# Substitutions in a minibinder against a bacterial DUF3168 protein

The starting design was an 85-residue helical minibinder modelled against a bacterial DUF3168 domain-containing protein.

Target: MTWQPAPILFPDAELVLTGAFRGALAAHAAADVYVSRSVPSTRRPRMLILNRDGGASNGVRDRPRIRVRVWDETDQKATDLARLVLALAPSLSAWDDRILRAEILSGPYEVAEESGQALRYALLEFHLRGEAL

Starting design: MSIFKKLSKVMLQWVNDPDYTPELIYYGMAAPMRYLRKQAKSKKDRKEVIKELKSMLKELKKYPKSENTKVARKLIKKGLKYFKQ

This is the structural model for those sequences.
């Protein structure tokens, strides 16, 4: 009888990461940052918005590439918040052990936006563990 | 203020935030709950977490009934079951 690999279900990367970042930010005096996968209809002063922009997976790991958008009230505050988000990313396993690794692929970049809020953009890659079914 | 009390306070604030959907509440509370399980190692810490979780359930009774409060209560009760073992 030959061994057959168990099917692996990977978590929703955007939802897992929003949860972990929200916890981590709350622990670092940034609980007022709105964290989601979409900008709310009434914009918040401080936001972290995460969206999956590709990334491969295999039978062992999901490697989502995540667009990270950070808004704050001023350019300096947006830079500081973006730096905090990037600093927290490698330690998100403390909040969810399905998050195994984080790498900064690019950024943070200053990006102009019509809203007038200061915006910073980064591209990260996370490695996520799945669950055997 | 301890991290346990800080996290319980902010979780209640999230439940009351109209911009958070029940799905965002689930994921946003599940992560701090996992963190509490990892961080509360001592008997003293576990007692403090139990106290905060019970206090959260009491506070949630004051909130209007919603899908957010239903999700929150389920997660808090699951956490209490873990810590009382």
């Amino acid at each position: 009888m030959t061994w057959q690999p168990a099917p692996i279900l990977f978590p929703d990367a955007e939802l897992v990461l929003t949860g972990a970042f929200r916890g981590a930010l709350a622990a670092h005096a940034a609980a007022d940052v709105y964290v989601s996968r979409s900008v709310p209809s009434t914009r918040r002063p401080r936001m972290l918005i995460l969206n999956r922009d590709g990334g491969a997976s295999n039978g062992v790991r999901d490697r989502p590439r995540i667009r990270v958008r950070v808004w704050d009230e001023t350019d300096q505050k947006a830079t500081d918040l973006a730096r905090l988000v990037l600093a927290l990313a490698p330690s998100l396993s403390a909040w969810d052990d399905r998050i195994l690794r984080a790498e900064i692929l690019s950024g943070p970049y200053e990006v102009a936006e019509e809203s007038g809020q200061a915006l910073r953009y980064a591209l990260l890659e996370f490695h996520l563990r799945g669950e055997a079914l | 203020m301890s991290i346990f009390k800080k996290l319980s306070k902010v979780m209640l604030q999230w439940v009351n935030d109209p911009d958070y959907t029940p799905e965002l509440i689930y994921y946003g509370m599940a992560a701090p709950m996992r963190y509490l399980r990892k961080q509360a190692k001592s008997k003293k810490d576990r007692k403090e977490v139990i106290k905060e979780l019970k206090s959260m359930l009491k506070e949630l009774k004051k909130y209007p009934k919603s899908e957010n409060t239903k999700v929150a209560r389920k997660l808090i009760k699951k956490g209490l079951k873990y810590f009382k073992q």

The binder's first two helices lay across the target helix spanning Leu15 to Ala27 and reached target Trp95. The loop between them met the target's Tyr34 strand and Arg44. Every structure and outcome here came from computation, with no assay behind it.

Each mutant was compared with the parent, the best design up to that point. Substituted residues always belong to the binder.

## p.Val10Ala/p.Leu24Asp

Val10, in the first helix, rested on target Ala26 and Ala31. Leu24, in the second, lay against target Ser36 and hydrogen-bonded through its backbone to target Arg22. The calculation favored the mutant, which became the parent. Ala10 only grazed its neighbors, while Asp24 kept the backbone bond and added a salt bridge to Arg22. A polar side chain probably suited this site, although the substitutions were not separated.

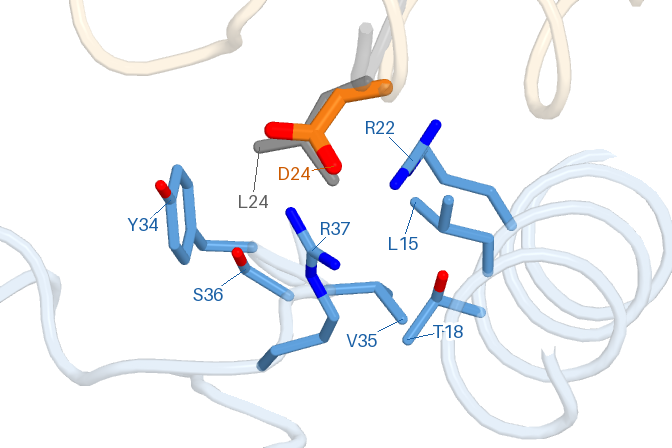
Position 24 in p.Leu24Asp near target Arg22 and Ser36, with the old side chain gray, the new one orange and target residues blue. Dashes in these pictures mark polar contacts in a single prediction; the description keeps to bonds found in a majority of the models.

## p.Met29Leu/p.Arg34His/p.Tyr35Phe

In the second helix, Met29 had no lasting target contact, Arg34 paired with target Asp96 close to the like-charged Arg98, and Tyr35 covered target Ala94 and Trp95. The predicted effect was neutral, and the parent stayed. Leu29 remained uninvolved, His34 settled against target Trp95 and Asp97, and Phe35 preserved the ring packing. Relief from charge repulsion may have offset losing the salt bridge and binder Lys38's hydrogen bond to target Ser93.

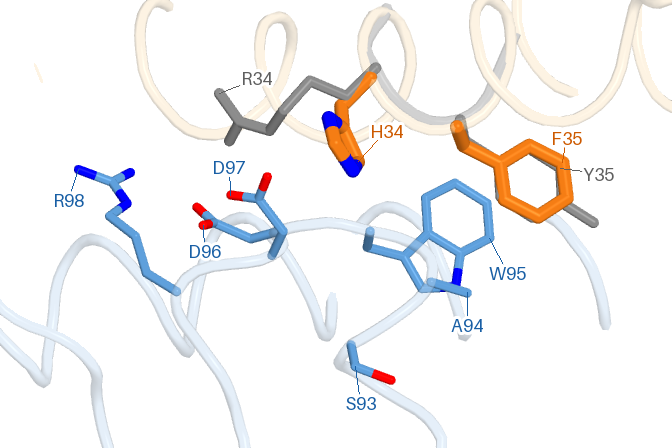
Substitutions p.Arg34His/p.Tyr35Phe beside target Ala94, Trp95, Asp96 and Asp97.

## p.Met11Phe/p.Gln13Lys/p.Ala72Val

Gln13, in the first helix, brushed target Ala31 and Asp32; nearby Met11 and fourth-helix Ala72 made no persistent contact. Predicted binding was much weaker, and the mutant was dropped. Lys13 leaned on target Asp32, while Phe11 and Val72 stayed off the interface. These contacts did not explain the loss, though the larger side chains might have disturbed the binder's own packing.

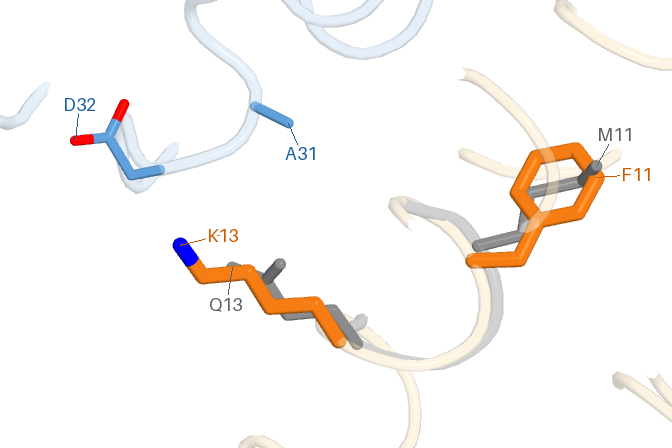
Substitutions p.Met11Phe/p.Gln13Lys with target Ala31 and Asp32.

## p.Arg34His/p.Tyr35Phe

Arg34, paired with target Asp96, and Tyr35, on target Ala94 and Trp95, were replaced without changing Met29. The calculation showed no clear preference, so the parent was kept. His34 hydrogen-bonded to target Asp97 and Phe35 retained the packing, apparently an even trade.

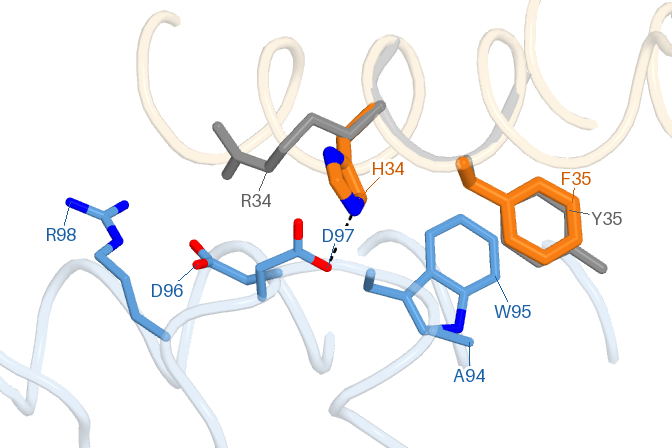
Substitutions p.Arg34His/p.Tyr35Phe near the target segment from Ala94 to Arg98.

## p.Pro32Val/p.Arg34His/p.Tyr35Phe

The same pair was joined by a substitution of Pro32, which sat within the second helix against target Trp95. The predicted effect was positive, and this mutant became the parent. Val32 only skimmed target Gly23 and Trp95, but binder Leu7 gained target Ala26 and Ala27, and binder Trp14 shifted from Ala26 to Gly23.

Since the pair alone had been neutral, the gain pointed to position 32. Proline lacks the amide hydrogen needed for helical hydrogen bonding, so removing it may have let the helix sit better.

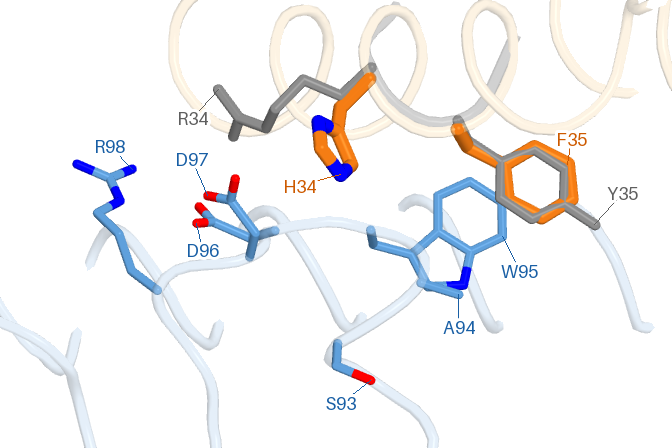
The p.Arg34His/p.Tyr35Phe portion of the mutant near target Ala94, Trp95 and Asp97.

## p.Asp24Ser/p.Tyr27Phe/p.Gly28Gln

Along the second helix, Asp24 held target Arg22, Tyr27 covered target Leu15 and Val16, and Gly28 lightly met target Gly19 and Arg22. The calculation strongly disfavored this mutant, and it was discarded. Gln28 hydrogen-bonded to Arg22, but Ser24 disengaged, Phe27 lost Val16, and binder Asp19 lost its backbone bond to target Tyr34. Glutamine may have crowded the space that glycine left open, though no single cause was isolated.

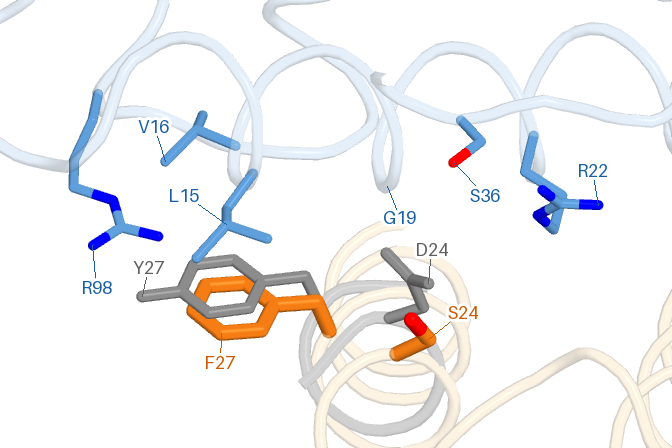
Substitutions p.Asp24Ser/p.Tyr27Phe near target Leu15, Val16 and Arg22.

## p.Ile3Leu/p.Leu7Glu/p.Tyr27Ile

In the first helix, Ile3 touched target Ala27, and Leu7 lay among target Ala26, Ala27 and Trp95. Tyr27 rested on target Leu15 and Val16. Predicted binding was weaker, leaving the parent in place. Leu3 lost contact and Glu7 kept only Ala27, whereas Ile27 retained its neighbors and added target Gly19. A charge in the nonpolar site at position 7 was a plausible cause.

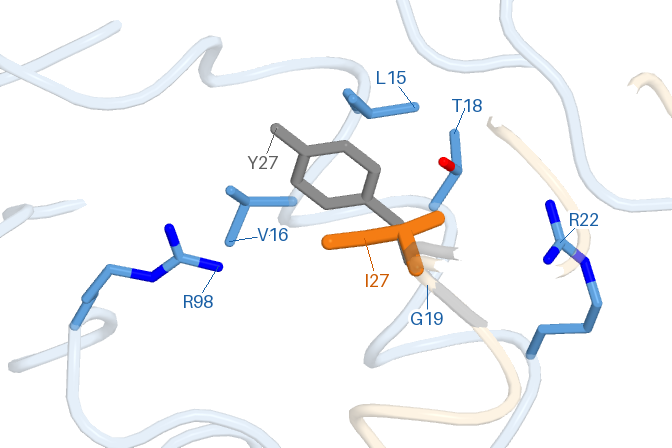
Substitution p.Tyr27Ile against target Leu15, Val16 and Gly19.

## p.Leu7Arg/p.Glu23Asp/p.Asp24Leu

Leu7 occupied the site beside target Trp95, second-helix Glu23 touched target Leu15, and Asp24 paired with target Arg22. The predicted effect was strongly negative, and nothing was retained. Asp23 still reached Leu15, but Arg7 kept only target Ala27, and Leu24 returned to target Ser36 without a salt bridge. Charge at position 7 and lost polarity at 24 could both have contributed.

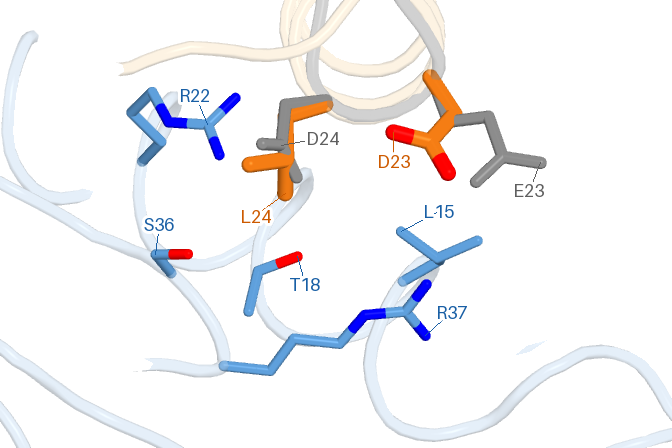
Substitutions p.Glu23Asp/p.Asp24Leu near target Leu15, Arg22 and Ser36.

## p.Ala10Val/p.His34Arg/p.Phe35Tyr

These reversions replaced Ala10, loosely beside target Ala26 and Ala31, and His34 and Phe35, both on target Trp95. Predicted binding was essentially unchanged, and the parent stood. Val10 regained its packing, Arg34 its salt bridge to target Asp96, and Tyr35 kept the ring contact. Only Asp24 and Val32 distinguished this mutant from the start, suggesting that those two carried the earlier gains.

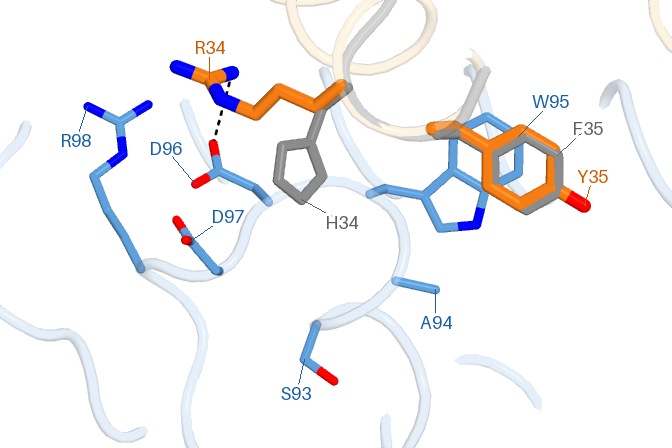
Substitutions p.His34Arg/p.Phe35Tyr beside target Trp95, Asp96 and Arg98.

## p.Asp19Glu/p.Ala31Leu/p.Phe35Met

Loop residue Asp19 bonded through its backbone to target Tyr34, touched Pro40 and paired with Arg44. Second-helix Ala31 and Phe35 both met target Trp95. The mutant was heavily disfavored by the calculation and set aside. It could not be placed reliably on the target, so its contacts were unknown. Leucine may have been too bulky at position 31, or glutamate too long for the loop.

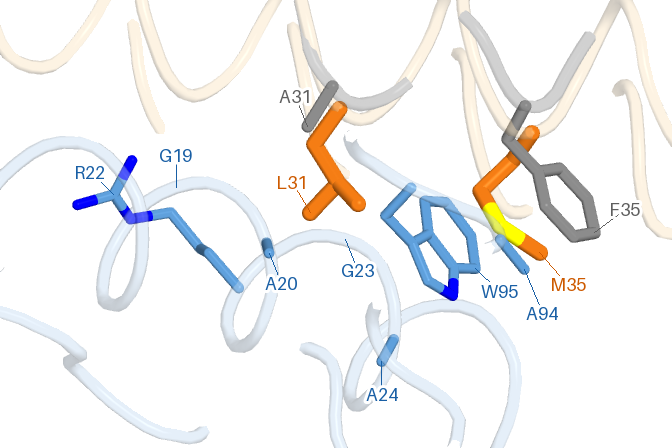
Substitutions p.Ala31Leu/p.Phe35Met, laid onto the parent's pose, near target Gly19, Gly23 and Trp95.

## p.Phe35Leu/p.Lys38Arg

Phe35 covered target Ala94 and Trp95, while Lys38, a turn further along, just reached target Ser93 and Ala94. The predicted effect was negligible, so the parent remained. Leu35 kept the packing and Arg38 hydrogen-bonded to the Ser93 backbone, while binder Tyr20 lost its bond to target Arg22. Position 35 apparently did not need an aromatic ring.

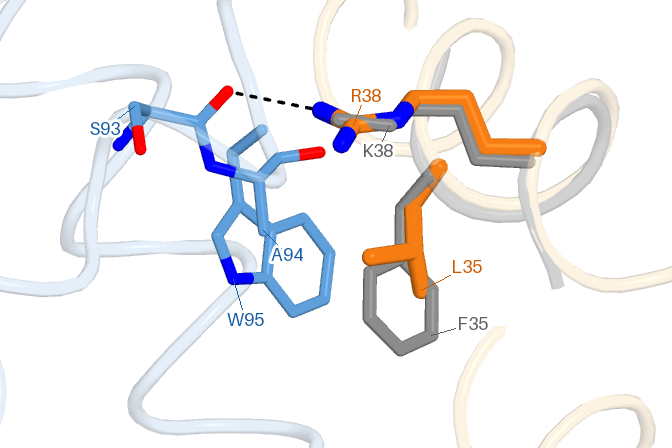
Substitutions p.Phe35Leu/p.Lys38Arg beside target Ser93, Ala94 and Trp95.

## p.Leu7Trp/p.Trp14Tyr/p.His34Arg

Leu7 and His34 both touched target Trp95, and first-helix Trp14 lay over target Arg22 and Gly23. Predicted binding fell sharply, and the mutant was dropped. No dependable binding pose emerged. Arg34 had been tolerated before, so overfilling position 7 or shrinking the ring at 14 seemed likelier causes.

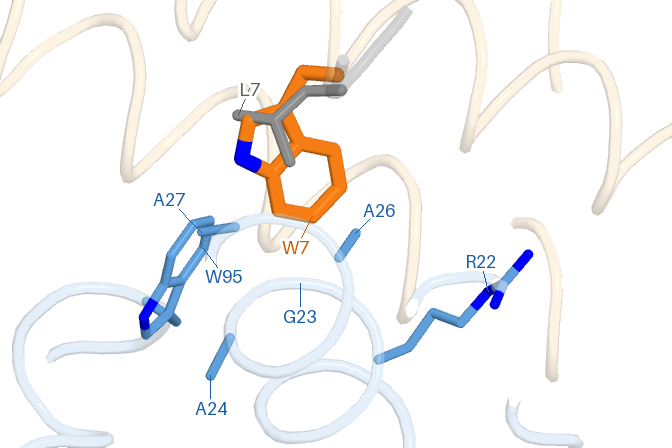
Substitution p.Leu7Trp near target Ala26, Ala27 and Trp95.

## p.Asp19Glu/p.Tyr27Phe/p.Lys38Arg

Asp19 joined target Tyr34 and Arg44, Tyr27 covered target Leu15 and Val16, and Lys38 grazed target Ser93. The calculation strongly disfavored the combination, which was not kept. Its position on the target was too uncertain to assign contacts. Arg38 had been tolerated, whereas Glu19 and Phe27 had each appeared in another large loss, making either suspect despite being conservative changes.

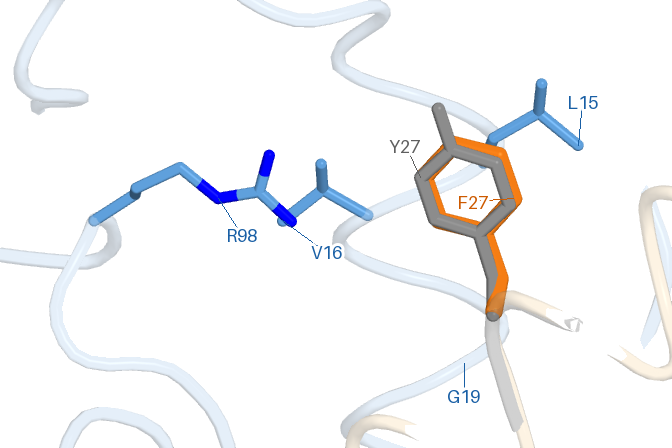
Substitution p.Tyr27Phe, laid onto the parent's pose, near target Leu15 and Val16.

## p.Val32Ala/p.Phe35Tyr

Val32 skimmed target Gly23 and Trp95, and Phe35 rested on target Ala94 and Trp95. Predicted binding held steady, and the parent was retained. Ala32 grazed Trp95 and Tyr35 kept the packing, although binder Leu7 lost target Ala26 and Ala27. The earlier gain therefore seemed to reflect proline's removal more than valine itself or those Leu7 contacts.

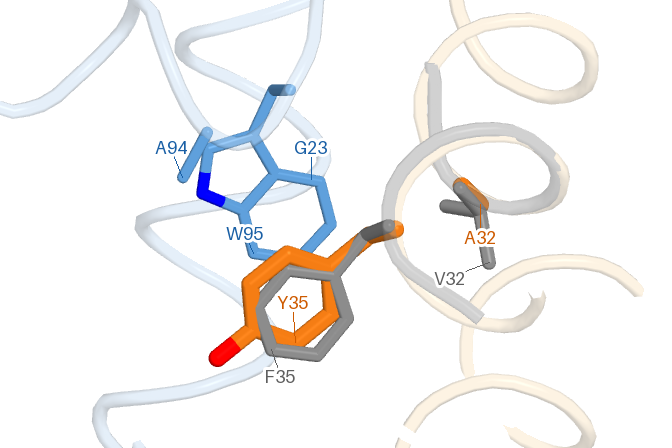
Substitutions p.Val32Ala/p.Phe35Tyr near target Gly23, Ala94 and Trp95.

## p.Asp24Gln/p.Val32Ser/p.His34Asn

Asp24 paired with target Arg22, Val32 lightly met target Gly23 and Trp95, and His34 lay against target Trp95 and Asp97. The calculation was indifferent, so the parent stayed. Gln24 kept the backbone bond and hydrogen-bonded to target Ser36, Ser32 remained a light contact, and Asn34 bonded to the Trp95 backbone. Binder Lys38 gained bonds to target Ser93 and Asp97. These polar contacts may have compensated for the lost Arg22 salt bridge.

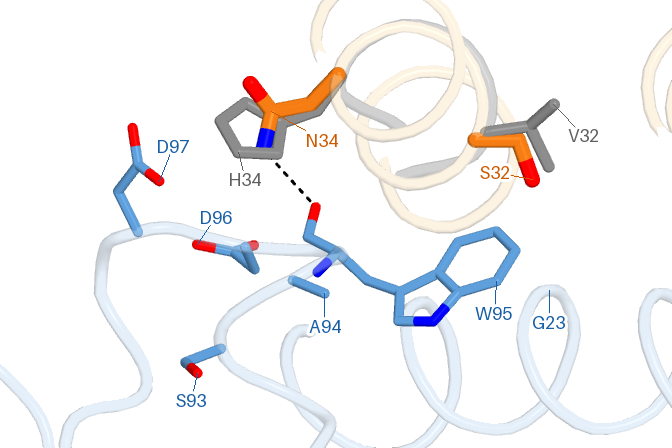
Substitutions p.Val32Ser/p.His34Asn near target Gly23, Trp95 and Asp97.

## p.Gln13Ile/p.Glu23Gly/p.Val32Asp

Gln13 brushed target Ala31, Glu23 lay on target Leu15, and Val32 bordered target Gly23 and Trp95. The predicted effect was negative, and the mutant was discarded. Ile13 lost contact, Gly23 of the binder scarcely reached Leu15, and binder Asp24 lost its salt bridge. Glycine may have loosened the helix, and the new Asp32 put a charge beside a nonpolar surface.

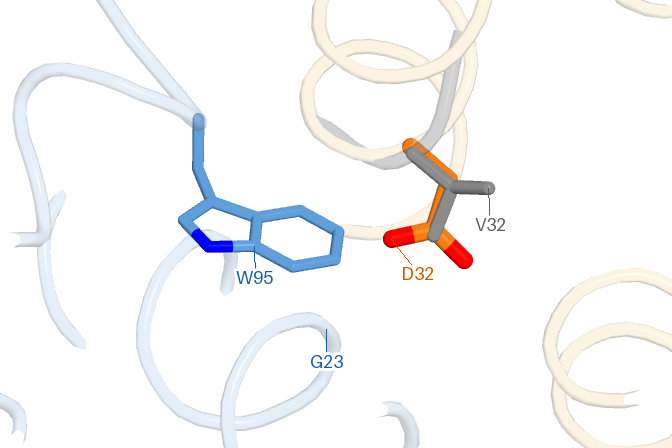
Substitution p.Val32Asp beside target Gly23 and Trp95.

## p.Asp19Ala/p.Asp24Glu

Asp19 and Asp24 formed salt bridges with target Arg44 and Arg22, respectively. Predicted binding was about the same, and the parent was kept. Both bridges disappeared, but Ala19 retained its packing and backbone bond with target Tyr34, while Glu24 kept its backbone bond to Arg22 and reached target Ser36. The backbone bonds apparently mattered more than the charge pairs.

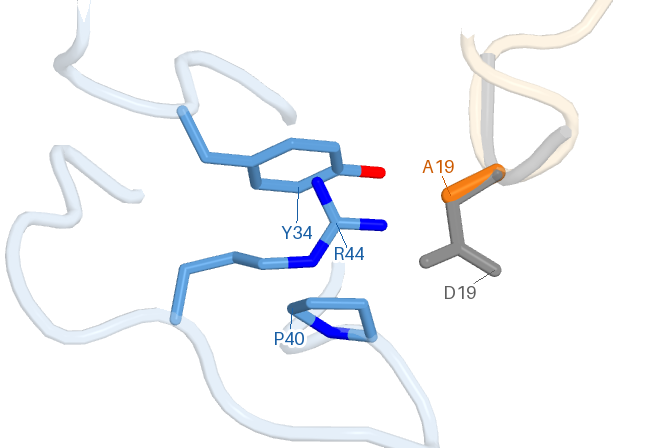
Substitution p.Asp19Ala near target Tyr34, Pro40 and Arg44.

## The final design and the target's preferences

The best design was the fifth mutant, carrying p.Val10Ala/p.Leu24Asp/p.Pro32Val/p.Arg34His/p.Tyr35Phe relative to the start. Its interface was modelled with confidence, and its predicted binding was much stronger than the starting design's.

Final design: MSIFKKLSKAMLQWVNDPDYTPEDIYYGMAAVMHFLRKQAKSKKDRKEVIKELKSMLKELKKYPKSENTKVARKLIKKGLKYFKQ

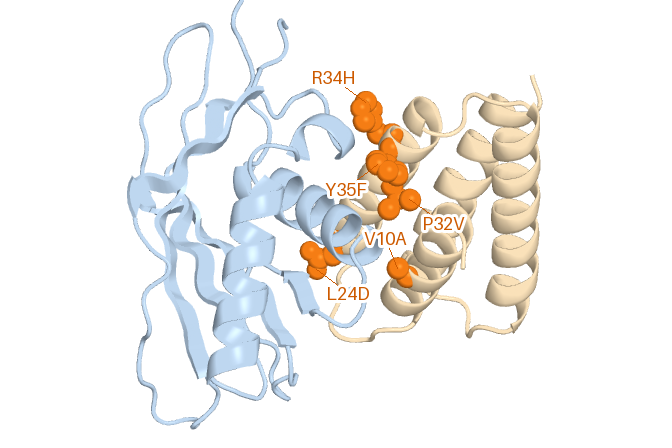
The final complex, with the target pale blue, the binder pale orange and side chains that differ from the start as orange spheres.

The predictions favored nonpolar cover for the target helix and Trp95: binder Leu7 by target Ala26, Ala27 and Trp95, Trp14 over target Arg22 and Gly23, and Tyr27 on target Leu15 and Val16. Every mutant altering these three fared worse, though always with other substitutions present. Binder position 35 accepted Phe, Tyr or Leu against target Trp95, and position 34 accepted Arg, His or Asn.

At the polar edge, the predictions favored keeping the backbone bonds from binder position 19 to target Tyr34 and from 24 to target Arg22. Asp or Ala served at 19, and Asp, Glu or Gln at 24, so neither salt bridge appeared essential. Binder Asp17 and Tyr20, never varied, also engaged target Arg44 and the Tyr34 strand, respectively.

Within the second helix, the predictions favored a small, uncharged residue such as Val, Ala or Ser over proline at 32. With less certainty, they argued against charge or great bulk at 7, Glu at 19, Gly at 23, Ser or Leu at 24, Asp at 32, and enlarging the binder's Gly28 or Ala31.